Shaping a minibinder against ribosomal RNA large subunit methyltransferase H

A binder at this site has to cover a largely helical surface where greasy side chains lie beside charged ones. Burying the greasy groups is favorable, but stripping water from a charge is costly unless a polar partner replaces it. The target is ribosomal RNA large subunit methyltransferase H from the Parcubacteria group, and the 87-residue binder meets it with strands and loops. Every structure and outcome here is computed, and none is measured.

Target sequence: MHIRAVGRLPEAWQREAQTTLLARLQPYAKTEVVEVSEGHRGSNKPDPTRAKRTEAEGLLKGYGSDAFVIALDETGVQYDSPTFARQMETWSEGGRPIVFLIGGSWGLDESLVKDADAVLSLGKMTWPHAVARFLLLEQLFRAETISRGKEYHK

Starting binder: GYEYEGYKSENINAGLFEYENKIVIAILQKEKKGDKYYYPGVFAIFNKEKKKAELEPYEQKEPIEESKVEKLTRELGVKALEEALNS

Predicted structure:
């Protein structure tokens, strides 16, 4: 699986947290996070529409037309853990590479959300970038443990 | 004191807690079993001086009302932070 996310994690603790969450996931599904440049980096007068379009171009360059693309957006479906585990199984059935897209401060460009194979919601767009990644990685790990009949918590 | 920042959605309650050289991220995810709600999750505990993070799972044995989940997230995060500072 690939997670393509706009922006860097600026703090060492955020990067270490991401590494630790990723490590738990590797035995179940080989997963990596790829960071894409922010569309308004260094600008004091950002245009949200142009920033999102630039970010969309960077996000699109990292996967082929055979990928199963899941866009993170507040308009998507919210799942509980058992339902998400079943949904991940369904999404994986075709053997297509799974790619999650996480937007920057402005969210994902509407064209990416519209063209995605599925749209996932973690809730309203109040999450900082780092927290959104951590939430997705945690949800993926829980889904994998449920799908494999593993006890995650006692 | 500690610095706290809370985040929530319909199915997720998260908190970020910082004090001295520790950062704790608590993530609780709603699960419905029948008419009852559980909020299992994880704590990521980061030591800034050692530049190391640990993950500790959390699971409830008893259901909790949605109105209490923010208080639970805060209490669990503070407890995790205190334990990290005292060990």
């Amino acid at each position: 699986m690939h997670i393509r996310a706009v922006g860097r994690l600026p703090e060492a603790w955020q990067r270490e947290a991401q590494t630790t969450l990723l490590a738990r996931l590797q035995p179940y599904a080989k997963t990596e996070v790829v960071e894409v440049s922010e569309g308004h980096r260094g600008s004091n007068k950002p245009d949200p529409t142009r920033a999102k379009r630039t970010e969309a171009e960077g996000l699109l360059k990292g996967y082929g037309s055979d990928a199963f693309v899941i866009a993170l957006d507040e308009t998507g479906v919210q799942y509980d853990s058992p339902t998400f585990a079943r949904q991940m199984e369904t999404w994986s059935e075709g053997g297509r590479p799974i790619v999650f897209l996480i937007g920057g401060s402005w969210g994902l460009d509407e064209s990416l959300v519209k063209d995605a194979d599925a749209v996932l919601s973690l809730g309203k767009m109040t999450w900082p970038h780092a927290v959104a990644r951590f939430l997705l990685l945690e949800q993926l790990f829980r889904a994998e443990t449920i799908s494999r009949g593993k006890e995650y918590h006692k | 004191g500690y610095e706290y920042e809370g985040y929530k959605s319909e199915n997720i309650n998260a908190g970020l807690f910082e004090y001295e050289n520790k950062i704790v991220i608590a993530i609780l995810q709603k699960e419905k079993k029948g008419d009852k709600y559980y909020y299992p999750g994880v704590f990521a505990i980061f030591n800034k001086e050692k530049k190391k993070a640990e993950l500790e799972p959390y699971e409830q044995k008893e259901p909790i009302e949605e109105s209490k989940v923010e208080k639970l997230t805060r209490e669990l995060g503070v407890k995790a932070l205190e334990e990290a500072l005292n060990s």

Each mutant carries swaps in the binder and is compared with the working design, meaning the best sequence so far.

Swapping glutamate 31 to asparagine and alanine 53 to asparagine is expected to reduce affinity. The original strand residues rest against target Pro82 and Glu16, respectively. The mutant cannot be placed reliably on the target, so its contacts are unknown, and either swap could be responsible.

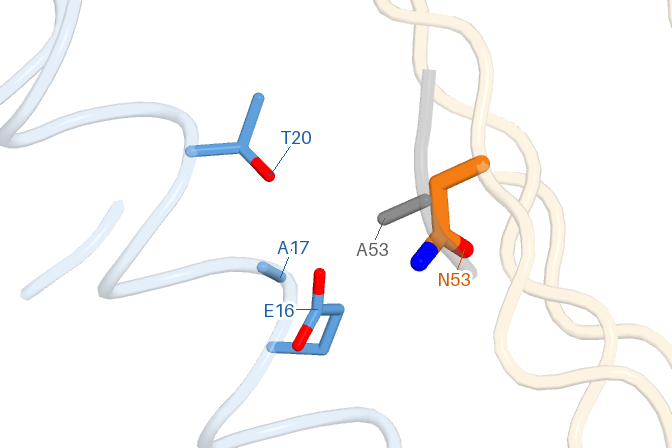
Alanine 53 to asparagine is overlaid on the earlier pose near target Glu16, Ala17 and Thr20, with the old side chain gray, the new one orange and target residues blue. Throughout, dashed lines are the polar contacts of just the one model drawn; the text counts only contacts that most of the models share.

A mutant combining asparagine 11 to aspartate, phenylalanine 46 to tyrosine and leucine 55 to proline scores below the working design. Beforehand, binder Asn11 grazes target Gln78 and Tyr79, Phe46 lies against target Trp13 and Glu16, and Leu55 covers target Thr20, Leu21 and Arg24. No dependable complex emerges afterward. Proline is a plausible culprit, since it lacks the backbone hydrogen that helps strands pair.

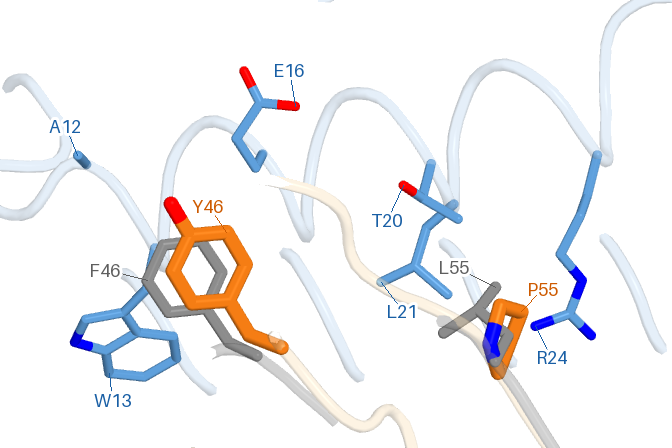
Phenylalanine 46 to tyrosine and leucine 55 to proline appear with target Trp13, Glu16, Thr20, Leu21 and Arg24.

On its own, leucine 55 to glutamine is expected to reduce affinity. The binder's placement becomes uncertain, perhaps because a polar amide is a poor substitute for hydrocarbon against target Thr20, Leu21 and the stem of Arg24.

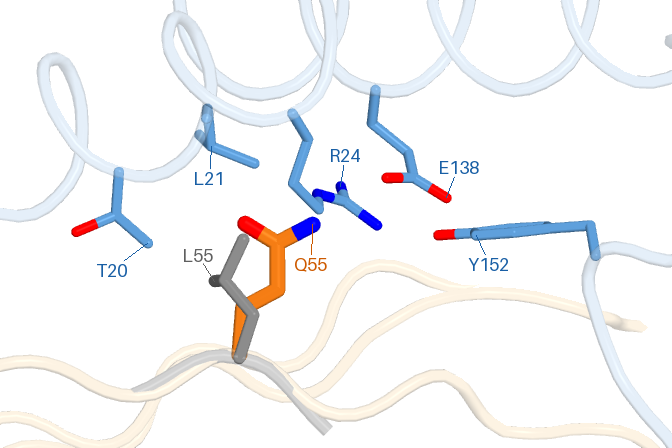
Leucine 55 to glutamine is overlaid on the earlier pose beside target Thr20, Leu21 and Arg24.

With lysine 8 to glutamate and leucine 55 to phenylalanine, predicted affinity is about unchanged. Binder Phe55 covers the same target residues as leucine, while position 8 only brushes the target with either charge. Position 55 therefore seems to tolerate a larger nonpolar group. The starting sequence remains the working design.

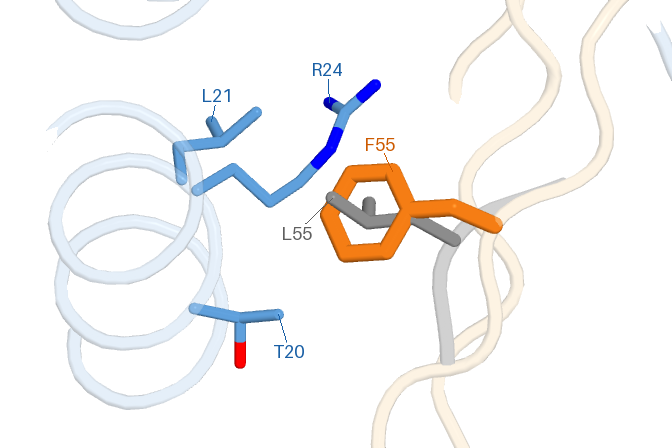
Leucine 55 to phenylalanine is shown with target Thr20, Leu21 and Arg24.

Together, serine 9 to isoleucine, glutamine 29 to tyrosine and phenylalanine 46 to lysine score below the working design. Binder Ser9 ordinarily hydrogen bonds to the backbone of target Leu122, and binder Gln29 to target Ser81. The swaps remove the serine hydroxyl, the glutamine amide and the ring beside target Trp13. Any of these losses might explain why the mutant finds no convincing placement.

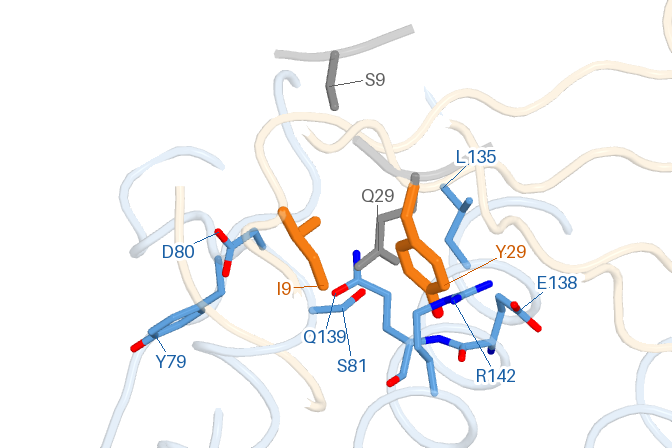
Glutamine 29 to tyrosine and serine 9 to isoleucine are overlaid on the earlier pose, with target Ser81, Leu135 and Gln139.

Changing only glutamine 29 to lysine is expected to reduce affinity. This strand glutamine bonds to target Ser81 and leans on target Gln139, whereas the lysine mutant has no reliable arrangement. Lysine cannot accept a hydrogen bond, and its charge may be unwelcome near target Arg142.

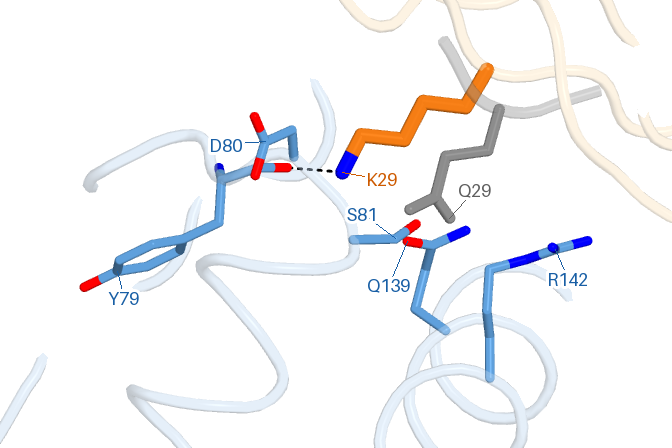
Glutamine 29 to lysine appears among target Ser81, Gln139 and Arg142.

Pairing phenylalanine 46 to tyrosine with proline 57 to aspartate scores far above the working design. Binder Tyr46 keeps the contacts with target Trp13 and Glu16. Position 57 trades contact with target His153 for a salt bridge to target Arg24, and binder Tyr7 also reaches target Met125. The charge pair and the removal of a strand proline could both help, though tyrosine's share cannot be separated. Both swaps carry forward.

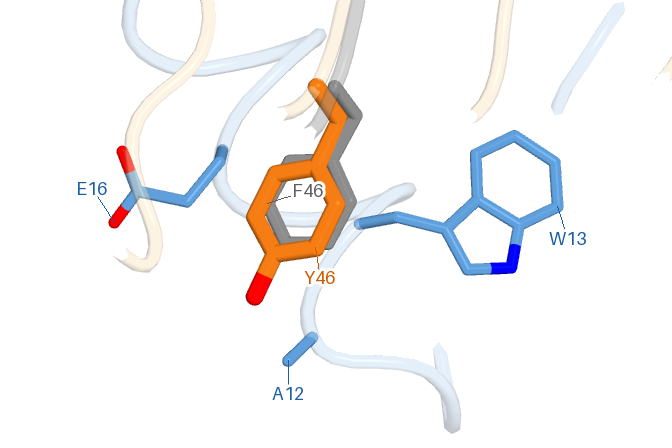
Phenylalanine 46 to tyrosine is shown beside target Ala12, Trp13 and Glu16.

The combination of serine 9 to methionine, lysine 30 to arginine and valine 42 to arginine is expected to reduce affinity sharply. Originally, binder Ser9 bonds to target Leu122, Lys30 skims target Asp80, and Val42 sits against target Glu138. The new contacts cannot be trusted. Arginine might seem a natural partner for that glutamate, but it may be too bulky for valine's place, and methionine cannot supply serine's hydrogen bond.

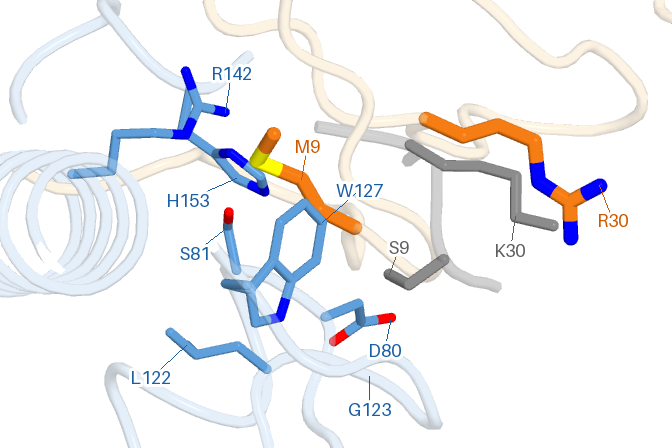
Serine 9 to methionine and lysine 30 to arginine are overlaid on the earlier pose, with target Asp80, Leu122 and Trp127.

Swapping aspartate 57 to glycine and glutamate 59 to glutamine gives a mutant that scores far below the working design. The salt bridge to target Arg24 disappears, while position 59 has no stable partner before or after. Binder Gln29 and Pro40 gain contacts with target Arg142, evidently without compensating. This suggests that the bridge matters, although glycine may also loosen the strand.

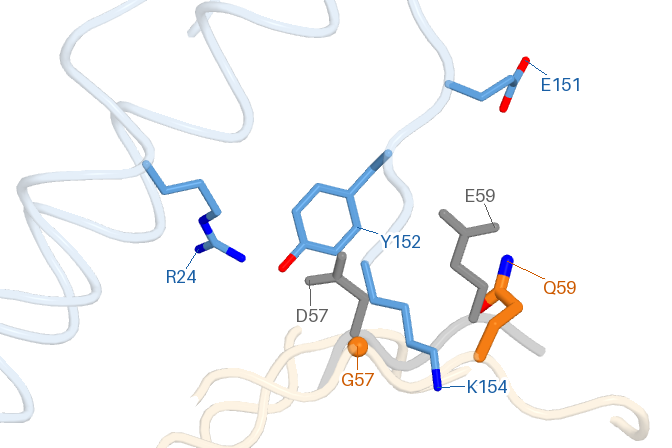
Aspartate 57 to glycine and glutamate 59 to glutamine appear with target Arg24, Glu151, Tyr152 and Lys154.

The single swap of isoleucine 25 to leucine is expected to enhance affinity greatly. On this strand, isoleucine touches target Trp13 and Phe134, while leucine keeps only Phe134. Elsewhere, binder Glu59 gains a salt bridge to target Arg142. Moving the side chain's branch point may let the binder settle better, but the local contacts alone do not explain so large an effect. Leu25 joins the working design.

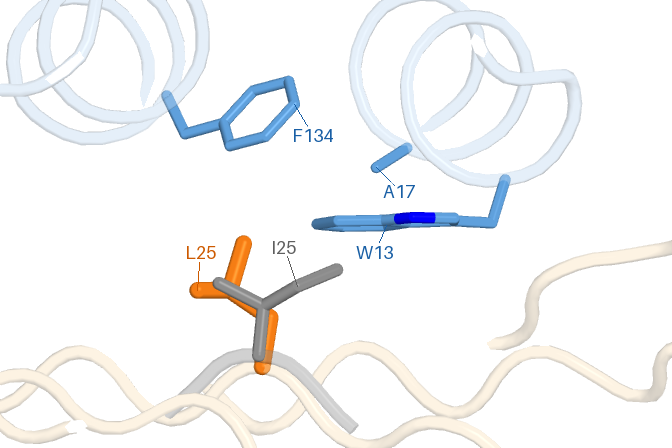
Isoleucine 25 to leucine is shown with target Trp13, Ala17 and Phe134.

A mutant with isoleucine 12 to methionine, leucine 16 to glutamine and lysine 52 to glycine scores far below the working design. Binder position 12 keeps target Leu135 but loses Leu122, position 16 now offers target Trp13 a polar neighbor, and position 52 stays marginal. Binder Lys30 and Lys32 let go of target Asp80, although Gln29 gains contacts with target Ser81 and Arg142. Poorer nonpolar packing is one reasonable reading.

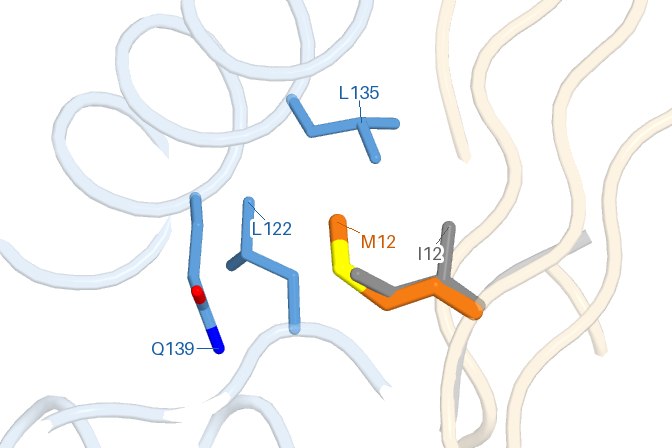
Isoleucine 12 to methionine appears beside target Leu122, Leu135 and Gln139.

Alanine 14 to glutamate, made with lysine 30 to asparagine, is expected to reduce affinity substantially. In the working design, Ala14 lies just within reach of target Leu135, and Lys30 rests on target Asp80 while bonding to Ser81 backbone to backbone. The mutant yields no trustworthy complex. Burying a charge beside leucine could be costly, as could disturbing the binder's loop.

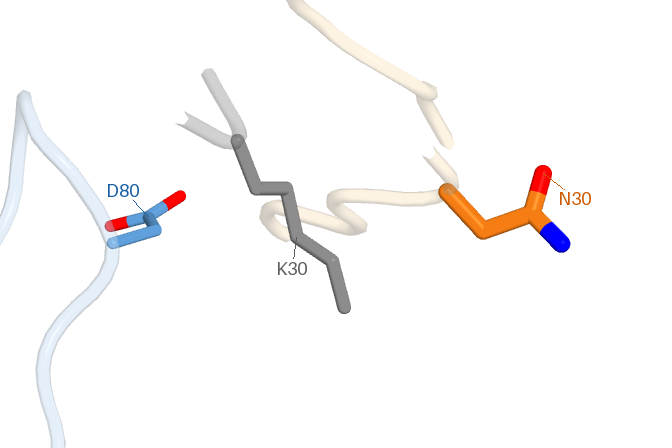
Lysine 30 to asparagine is overlaid on the earlier pose next to target Asp80.

With leucine 16 to isoleucine, alanine 26 to isoleucine and alanine 44 to valine, the mutant scores above the working design. Position 16 stays on target Trp13, and position 26 makes no lasting target contact in either form. Binder Val44 reaches target Ala17 and Leu21, which alanine does not, while binder Leu55 gives up Leu21. Valine may fill a small hydrophobic gap, though its effect is not isolated. All three strand swaps are kept.

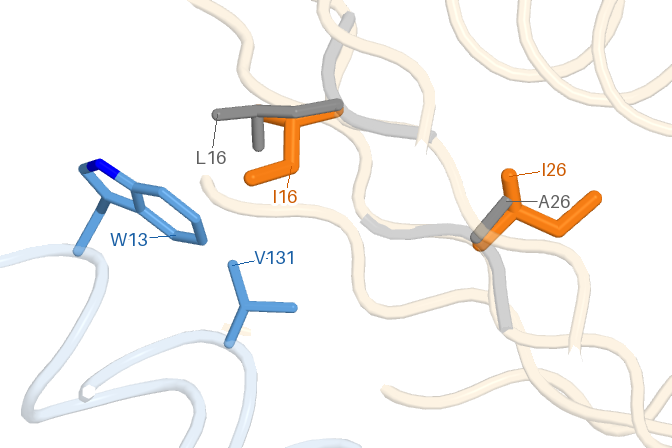
Leucine 16 to isoleucine and alanine 26 to isoleucine are shown with target Trp13 and Val131.

Changing tyrosine 7 to arginine and isoleucine 23 to tyrosine is expected to reduce affinity. Binder Tyr7 spans target Trp127, Pro128 and Val131, whereas arginine touches Met125 and Trp127. Binder Tyr23 keeps target Trp13 and adds a hydrogen bond to target Glu11. Meanwhile, binder Ser9 slips off Trp127, and Gln29 loses its bond to the backbone of target Gln139. These losses seem to outweigh the new bond.

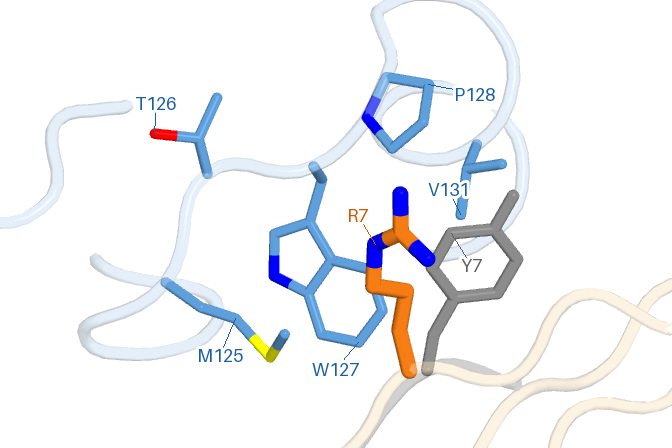
Tyrosine 7 to arginine appears with target Met125, Trp127, Pro128 and Val131.

Taken together, isoleucine 23 to tryptophan, isoleucine 27 to valine and glutamate 31 to asparagine score far below the working design. Binder Trp23 still meets target Trp13, but the shorter Val27 no longer reaches target Phe134. Position 31 exchanges a salt bridge with target Arg142 for a hydrogen bond to target His153. Binder Gln29 and Lys32 also lose hydrogen bonds, so weaker packing and a disrupted polar network may both contribute.

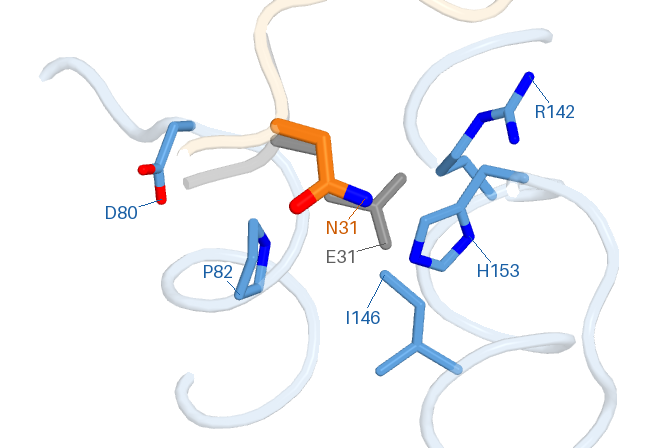
Glutamate 31 to asparagine is shown among target Pro82, Arg142 and His153.

The best design overall carries Ile16, Leu25, Ile26, Val44, Tyr46 and Asp57. It scores far above the start, and its interface is predicted with confidence.

Final binder: GYEYEGYKSENINAGIFEYENKIVLIILQKEKKGDKYYYPGVFVIYNKEKKKAELEDYEQKEPIEESKVEKLTRELGVKALEEALNS

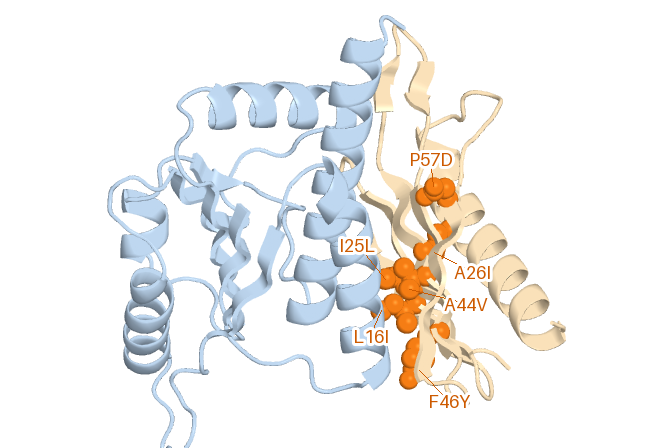
The whole final complex shows the target in pale blue, the binder in pale orange and the side chains that differ from the start as orange spheres.

The predictions favor a binder with a closely fitted nonpolar center. Binder Ile12, Leu25 and Ile27 cover target Leu122, Phe134 and Leu135, while binder Ile16, Ile23 and Tyr46 surround target Trp13. Shape counts, as the preference for leucine at 25 shows. The favored binder also has an aromatic ring at 7 against target Trp127, compact valines at 42 and 44, and leucine or phenylalanine at 55.

Around that center, the predictions favor matched polar partners: binder Ser9 and Gln29 for hydrogen bonds to the target backbone, and acidic side chains at 31 and 57 for target Arg142 and Arg24. They disfavor lysine at 29 and glutamine at 55. Less certainly, because those swaps come in groups, they argue against proline or glycine in the contacting strands, polar or charged groups in the nonpolar center, and giving up either of those salt bridges.